Engineer: The target is a hypervirulence associated protein TUDOR domain-containing protein from Pseudomonadota, possibly a single domain of it.

Target sequence: MPLQSFKIGDIVSWNSEAGHVSGRIRAIHFTPFLVNGYQHHATLTEPQYEIESLKTAHIAFHKGSALTIGE

Starting minibinder sequence: NEDEAAEAADAAEAAHLSLPEAITDITNVFADMANVLRRLRSARLRRRIKRRGERYYRRMSRYERARDLRGLKRLRRQLLRALRQYRRVVRNQ

Computed backbone of the complex, before any changes:
């Protein structure tokens, strides 16, 4: 089955070391980008999603394979 | 024809877009493009479309930096036309 793309504004969730967390997608990166000096890999077919946590407003970066639609 | 109707609808939707709204809308069109690419059976076609998509994305970045709303709207129109064509390919494969 093909993986579904997510869109800006979607609420998504993932499992972290701190448990199940959710956030809202605020940007999508389709090319390599820097976060605190570290390069993150991204391509058109495997983008990384920039996600603002619903609870803490911290920013996380994940590929679509780590995410599920909804809280 | 269908293409002309779709082009008119695209233009009507774009008329109200602000700069941030255009950037969001186009980013979401790229997400749709990525989904289409994952569904294409032809590796050769996937590679060609991927390369073209990357050129479009670089154009988007240039227009964003320049705050060129008209450029973004032209790009949006071109992307939606391409997406419709690629969706037809997926449907017919």
């Amino acid at each position: 089955m093909p993986l579904q793309s997510f869109k800006i504004g979607d609420i998504v969730s993932w499992n972290s070391e701190a448990g199940h967390v959710s956030g809202r997608i605020r940007a999508i990166h389709f090319t390599p980008f820097l976060v605190n000096g570290y390069q993150h890999h991204a391509t058109l077919t495997e983008p990384q999603y920039e996600i603002e946590s619903l609870k803490t407003a911290h920013i996380a970066f994940h590929k679509g394979s780590a995410l599920t639609i909804g809280e | 024809n269908e293409d002309e109707a779709a082009e008119a609808a695209d233009a009507a939707e774009a008329a109200h877009l602000s700069l941030p709204e255009a950037i969001t809308d186009i980013t979401n069109v790229f997400a749709d493009m990525a989904n289409v690419l994952r569904r294409l059976r032809s590796a050769r076609l996937r590679r060609r479309i991927k390369r073209r998509g990357e050129r479009y994305y670089r154009r988007m970045s240039r227009y964003e930096r320049a705050r060129d709303l008209r450029g973004l709207k032209r790009l949006r129109r071109q992307l939606l036309r391409a997406l419709r064509q690629y969706r037809r390919v997926v449907r017919n494969q």

Where do they meet?

Analyst: All the structures and binding outcomes here are computed predictions, with nothing measured. The site is mostly target loops. Binder helix 2 lies against target Ser5, Lys7 and Ile8, the strand residue Ile28, and Phe30, Leu44 and Thr45. From helix 3, binder Tyr57 rests on target Phe30 and Thr31.

Engineer: Does D32W bring about stronger binding than the starting sequence has?

Analyst: No, predicted binding weakens sharply. Binder Asp32, on helix 2, forms a salt bridge with target Lys7. Tryptophan replaces that negative charge with a bulky ring, and the variant cannot be placed reliably on the target. The start remains the parent sequence, our reference until a variant beats it.

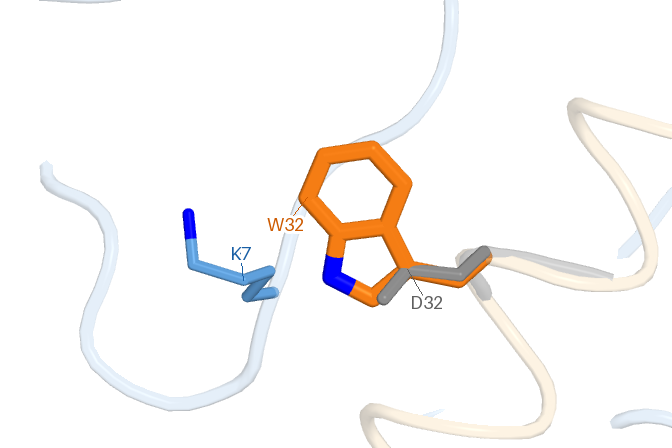
D32W beside target Lys7, with the old side chain gray, the new one orange and the target blue. The close-ups each come from a single predicted structure, whose polar contacts are dashed; the description keeps to bonds found in a majority of the models.

Engineer: Would you expect S61Q to help this binder engage the target?

Analyst: Yes, it is predicted to help. Binder Ser61, on helix 3, has no consistent contact, while the longer glutamine just reaches target Thr31. Elsewhere, binder Phe30 gains packing against target Leu44, and binder Arg38 loses its hydrogen bond to target Ser5, so the benefit may be partly indirect. S61Q joins the parent sequence.

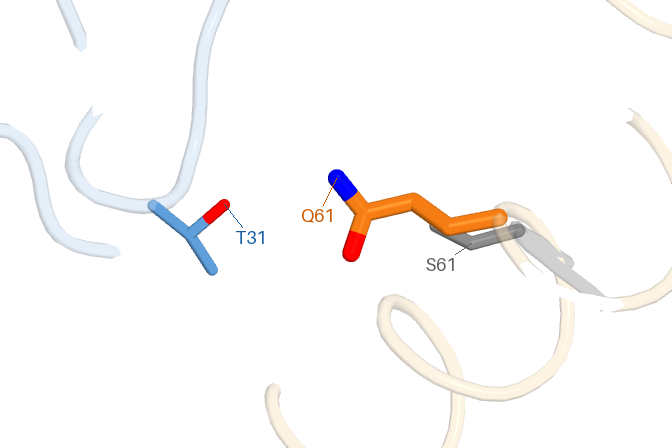
S61Q shown with target Thr31.

Engineer: Should I prioritize T24I when choosing which binders to make?

Analyst: There is no particular reason to, as modelled binding is about unchanged. Threonine and isoleucine at this helix 2 position both lie against target Ile8. A more hydrophobic partner apparently adds little there, so the parent sequence keeps Thr24.

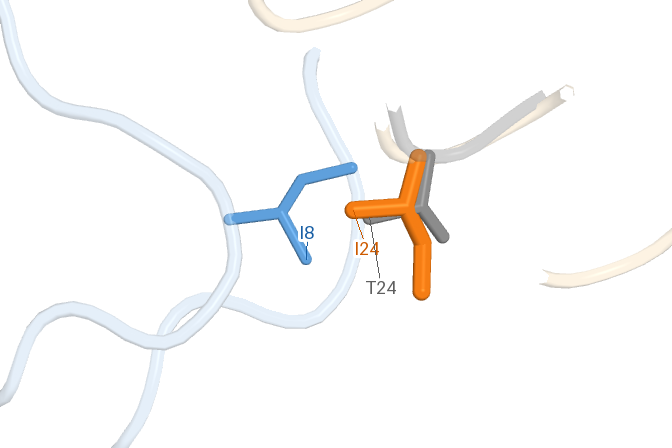
T24I shown with target Ile8.

Engineer: Does E54H give stronger binding than the parent sequence?

Analyst: No, computed binding weakens. Binder Glu54, on helix 3, grazes target Thr43 and Leu44, and histidine settles more firmly against Leu44. Closer packing evidently isn't enough, perhaps because glutamate's charge or flexibility suits this loop better. Glu54 stays.

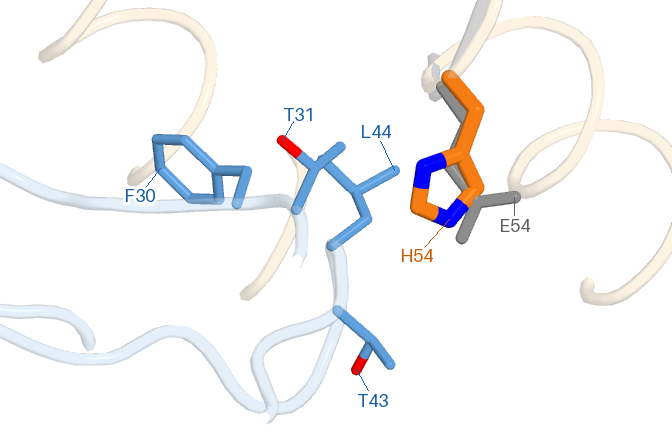
E54H among target Phe30, Thr31, Thr43 and Leu44.

Engineer: Would R46I help the binder engage?

Analyst: No, it is expected to hinder engagement. Binder Arg46, on helix 3, only brushes target Met1, and isoleucine makes no lasting contact. So faint an interaction doesn't explain the loss, but Arg46 is retained.

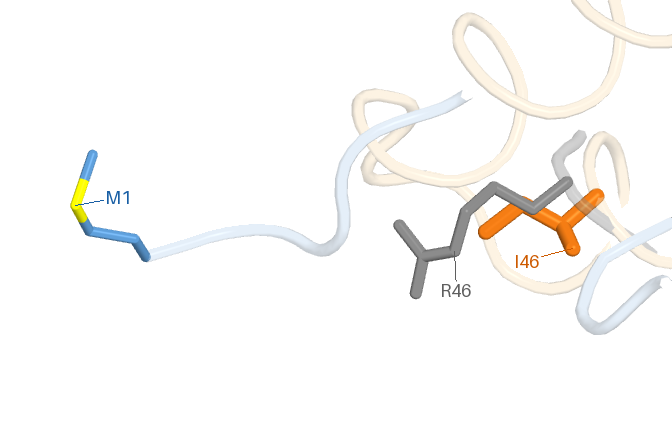
R46I shown with target Met1.

Engineer: Should Y57S be a priority?

Analyst: No, deprioritize it; predicted binding falls steeply. In the parent sequence, binder Tyr57 packs against target Phe30 and Thr31 and hydrogen bonds to the backbone of Ile28. Serine loses that bond and hardly reaches the other two. Binder Phe30 also comes off target Leu44, and a new hydrogen bond from binder Gln61 to target Thr31 doesn't compensate. Serine has a hydroxyl but probably lacks the reach and surface of tyrosine, which stays.

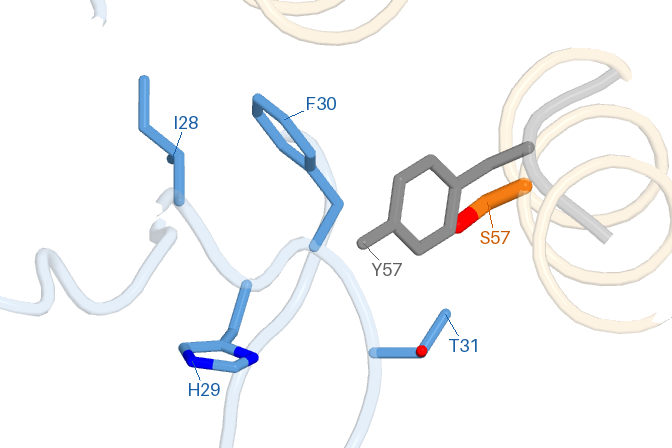
Y57S with target Ile28, His29, Phe30 and Thr31.

Engineer: Does E54R strengthen binding?

Analyst: No, modelled binding is weaker. Binder Glu54 lightly touches target Thr43 and Leu44, whereas arginine keeps only the touch on Leu44, and binder Leu37 loses its packing there. Both histidine and arginine remove a negative charge, which may be what this position needs. The parent sequence is unchanged.

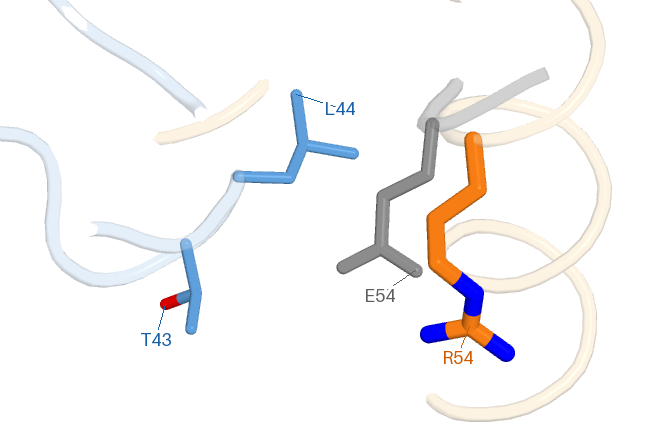
E54R beside target Thr43 and Leu44.

Engineer: Would you expect A31G to aid engagement?

Analyst: No, predicted engagement seems unaffected. Binder Ala31, on helix 2, skims target Ser5, Phe6, Lys7 and Phe30, and glycine skims only the last. Meanwhile, binder Ala34 gains packing against target Leu44, and binder Asn35 gains a hydrogen bond to target Ser5. These may offset the missing methyl group. Ala31 is kept.

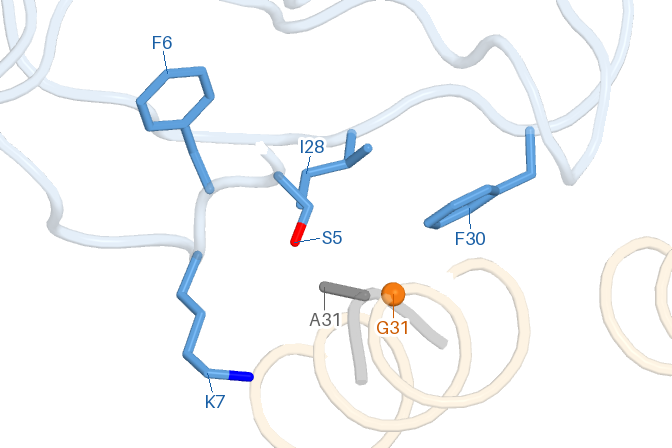
A31G among target Ser5, Phe6, Lys7, Ile28 and Phe30.

Engineer: Should I put N28M high among the variants to make?

Analyst: No, move it down; computed binding falls. Binder Asn28, on helix 2, lies against target Lys7 and hydrogen bonds to the backbone of Ile8. Methionine preserves the packing but has no amide to make that bond. The salt bridge from binder Asp32 to target Lys7 also disappears. Those losses seem to outweigh new packing between binder Ala34 and target Leu44, so Asn28 stays.

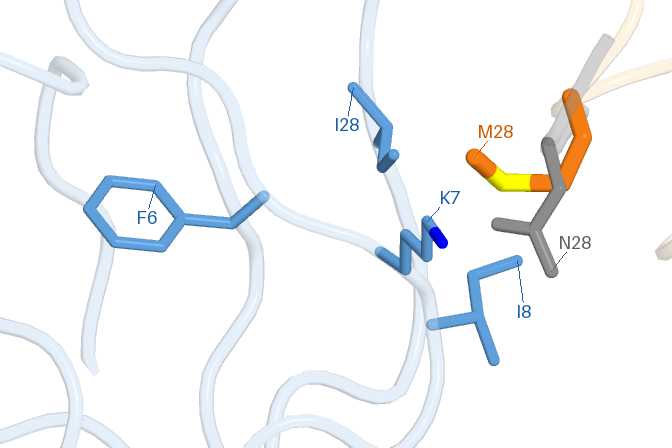
N28M with target Phe6, Lys7, Ile8 and Ile28.

Engineer: Does A34D lead to tighter binding?

Analyst: No, binding is predicted to weaken. Binder Ala34, on helix 2, sits just within reach of target Ser5 and Leu44, while aspartate presses against target Thr45 instead. Placing a charge in the interface without a polar bond to satisfy it may be costly. The parent sequence keeps alanine.

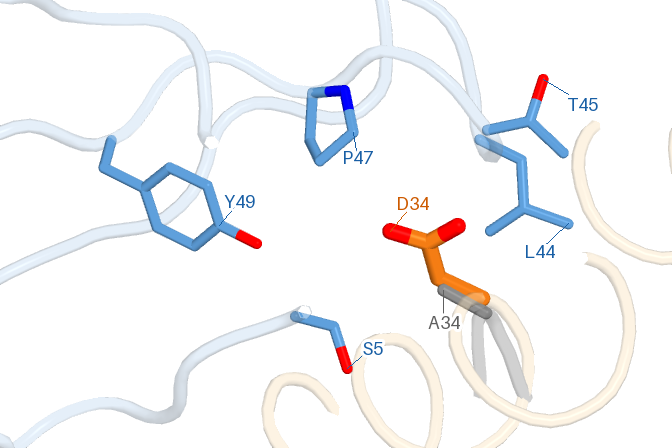
A34D among target Ser5, Leu44, Thr45, Pro47 and Tyr49.

Engineer: Would Y57D help the binder hold the target?

Analyst: No, it is expected to hinder that severely. Aspartate packs against target Thr31 and hydrogen bonds to it, but gives up the tyrosine's contacts with target Phe30 and the Ile28 backbone. As with serine, a short polar side chain seems unable to stand in for the aromatic ring. Binder Tyr57 remains.

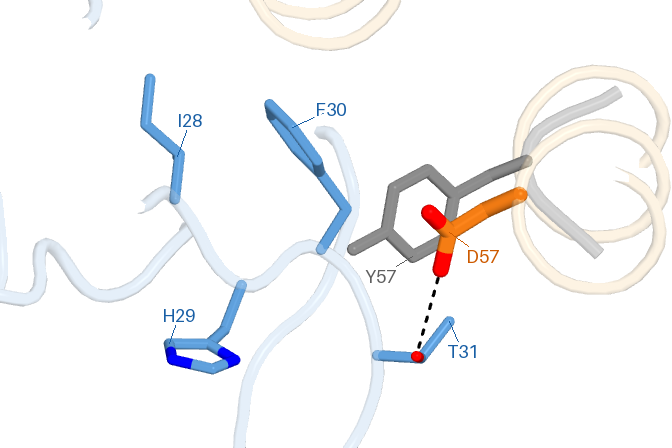
Y57D with target Ile28, His29, Phe30 and Thr31.

Engineer: Does R38I deserve priority?

Analyst: Not especially; predicted binding is much the same. In the parent sequence, Arg38 on helix 2 rests on target Leu3 and hydrogen bonds to its backbone. Isoleucine retains only the packing, so hydrophobic contact may suffice here. The substitution isn't carried forward.

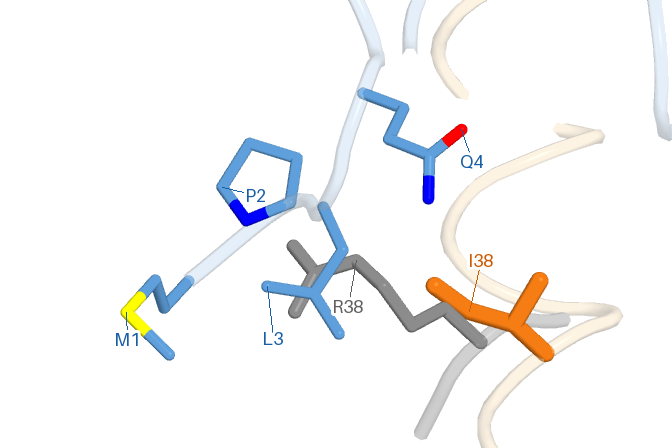
R38I beside target Met1, Pro2, Leu3 and Gln4.

Engineer: Does the L37M variant bind more strongly than the parent sequence?

Analyst: No, its computed binding is weaker. Binder Leu37, on helix 2, lies against target Leu44 and Thr45, and so does methionine. The contacts don't account for the difference, and Leu37 stays.

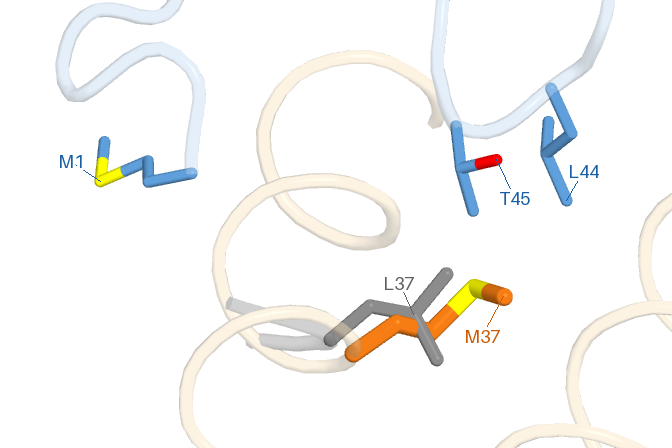
L37M with target Met1, Leu44 and Thr45.

Engineer: Would you expect N28T to improve engagement?

Analyst: No, modelled engagement suffers greatly. Threonine loses both the packing against target Lys7 and the hydrogen bond to the Ile8 backbone, although binder Ala34 gains contact with target Leu44. Methionine at least reaches Lys7, which may explain its smaller penalty. Binder Asn28 appears to offer both suitable length and a suitable polar group, and it is retained.

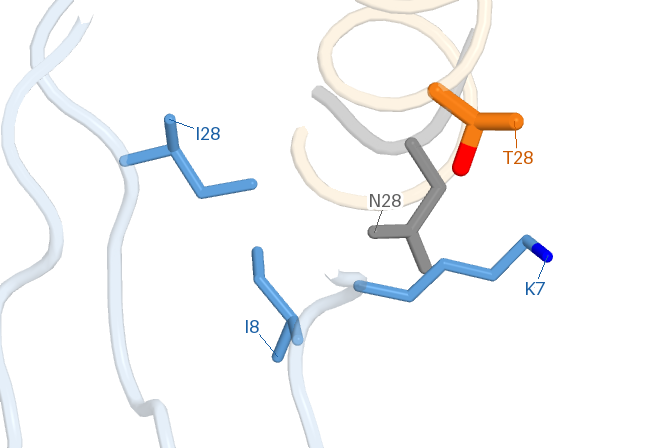
N28T with target Lys7, Ile8 and Ile28.

Engineer: Should I prioritize D32M?

Analyst: No, set it aside; predicted binding drops. Neutral methionine cannot form the salt bridge with target Lys7 and finds no other stable contact. Taken with the tryptophan variant, this suggests that the charge of binder Asp32 matters. It stays in the parent sequence.

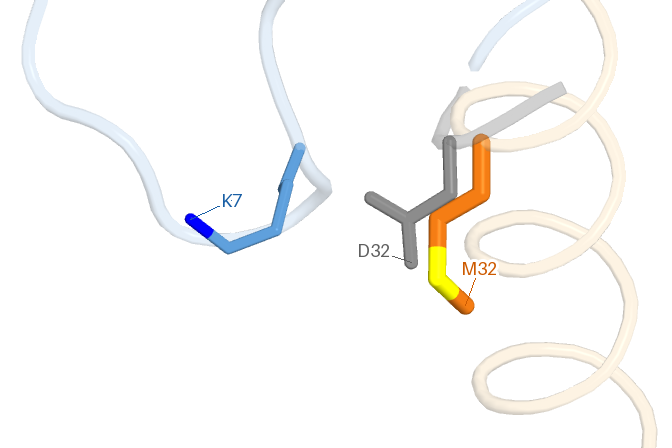
D32M beside target Lys7.

Engineer: Does G53L produce stronger binding?

Analyst: No, computed binding roughly matches that of the parent sequence. Binder Gly53, on helix 3, scarcely meets target Leu44. Leucine packs against it, and binder Gln61 gains a hydrogen bond to target Thr31. There seems to be room for a larger side chain, but the added contacts bring no clear benefit, so Gly53 remains.

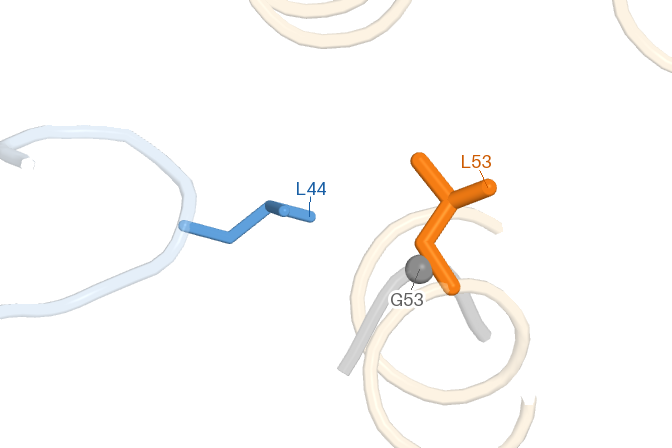
G53L beside target Leu44.

Engineer: Would N35D help this binder engage the target?

Analyst: Yes, the prediction is that it helps. Binder Asn35, on helix 2, only grazes target Ser5. Aspartate hydrogen bonds to that serine, and binder Arg38 regains its own bond to it. A carboxylate is a good acceptor for a hydroxyl, so it plausibly secures this loop with almost no change in size. N35D joins S61Q in the parent sequence.

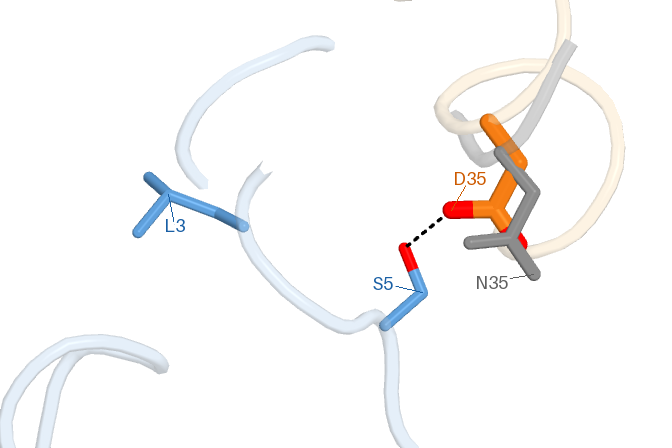
N35D with target Leu3 and Ser5.

Engineer: Should I favor F30L when choosing what to make?

Analyst: Yes, prioritize it; predicted binding rises substantially. On helix 2, binder Phe30 packs against the target's own Phe30 and Leu44, and leucine keeps both partners. Around it, binder Ala31 gains packing against target Lys7, binder Ala34 against target Leu44, and binder Lys50 against target Thr43. Binder Leu37 loses target Leu44, and binder Arg38 loses its bond to target Ser5. The smaller side chain may let both helices seat more closely. F30L enters the parent sequence.

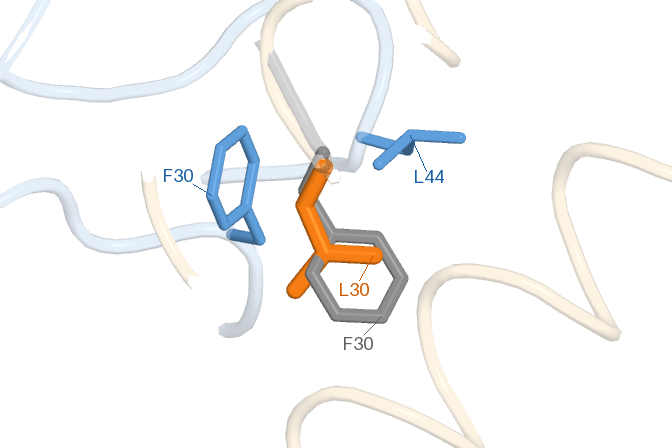
Binder F30L with target Phe30 and Leu44.

Engineer: Does L37F bring about stronger binding than that parent sequence has?

Analyst: No, modelled binding is about level. Binder Leu37 now rests on target Thr45, and phenylalanine does likewise. Binder Lys50 also picks up contact with that threonine, without an evident payoff. The ring seems tolerated, but Leu37 stays.

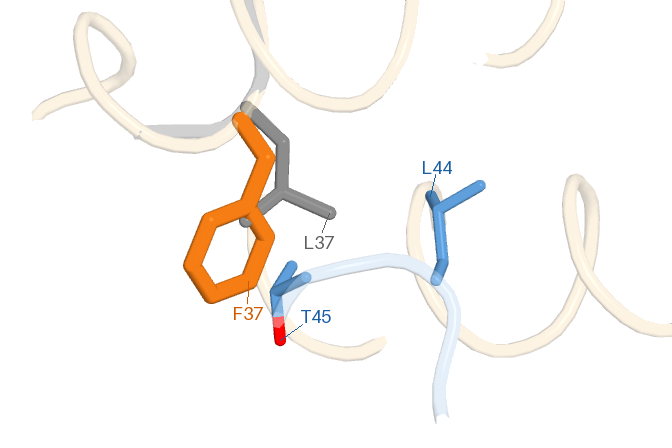
L37F beside target Leu44 and Thr45.

Engineer: Which variant comes out best overall?

Analyst: The one combining S61Q, N35D and F30L. It is predicted to bind far better than the start, and its interface is modelled with confidence.

Its sequence is: NEDEAAEAADAAEAAHLSLPEAITDITNVLADMADVLRRLRSARLRRRIKRRGERYYRRMQRYERARDLRGLKRLRRQLLRALRQYRRVVRNQ

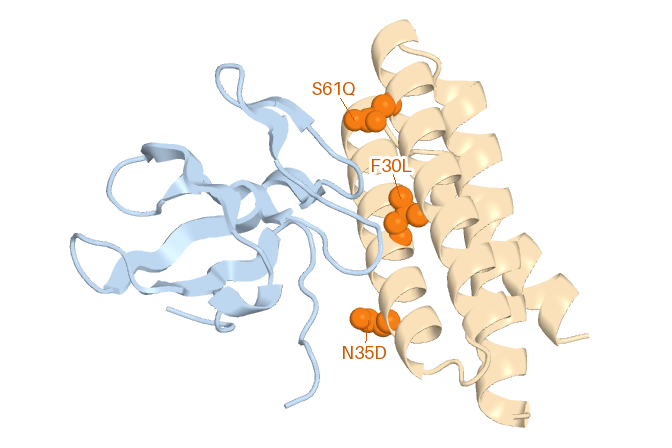
The whole final complex, with the target pale blue, the binder pale orange and the side chains that differ from the start as orange spheres.

Engineer: What does this target want from a binder?

Analyst: The predictions favor keeping three binder anchors. Asn28 offers an amide to the backbone of target Ile8, Asp32 pairs its charge with target Lys7, and Tyr57 covers target Phe30 and Thr31 while bonding to the Ile28 backbone.

They also favor leucine over phenylalanine at binder position 30, against target Phe30 and Leu44, along with aspartate at 35 for target Ser5 and glutamine at 61 near target Thr31. Binder Glu54 is worth keeping too: in the best variant it packs against target Thr31, Thr43 and Leu44 and hydrogen bonds to the Leu44 backbone.

On the binder, they argue against replacing the anchors, putting aspartate in place of the small Ala34, or using methionine at 37, isoleucine at 46, or histidine or arginine at 54. More hydrophobic side chains at 24, 38 and 53 make little predicted difference, so fit and well-placed polar groups appear to count for more than added hydrophobic surface.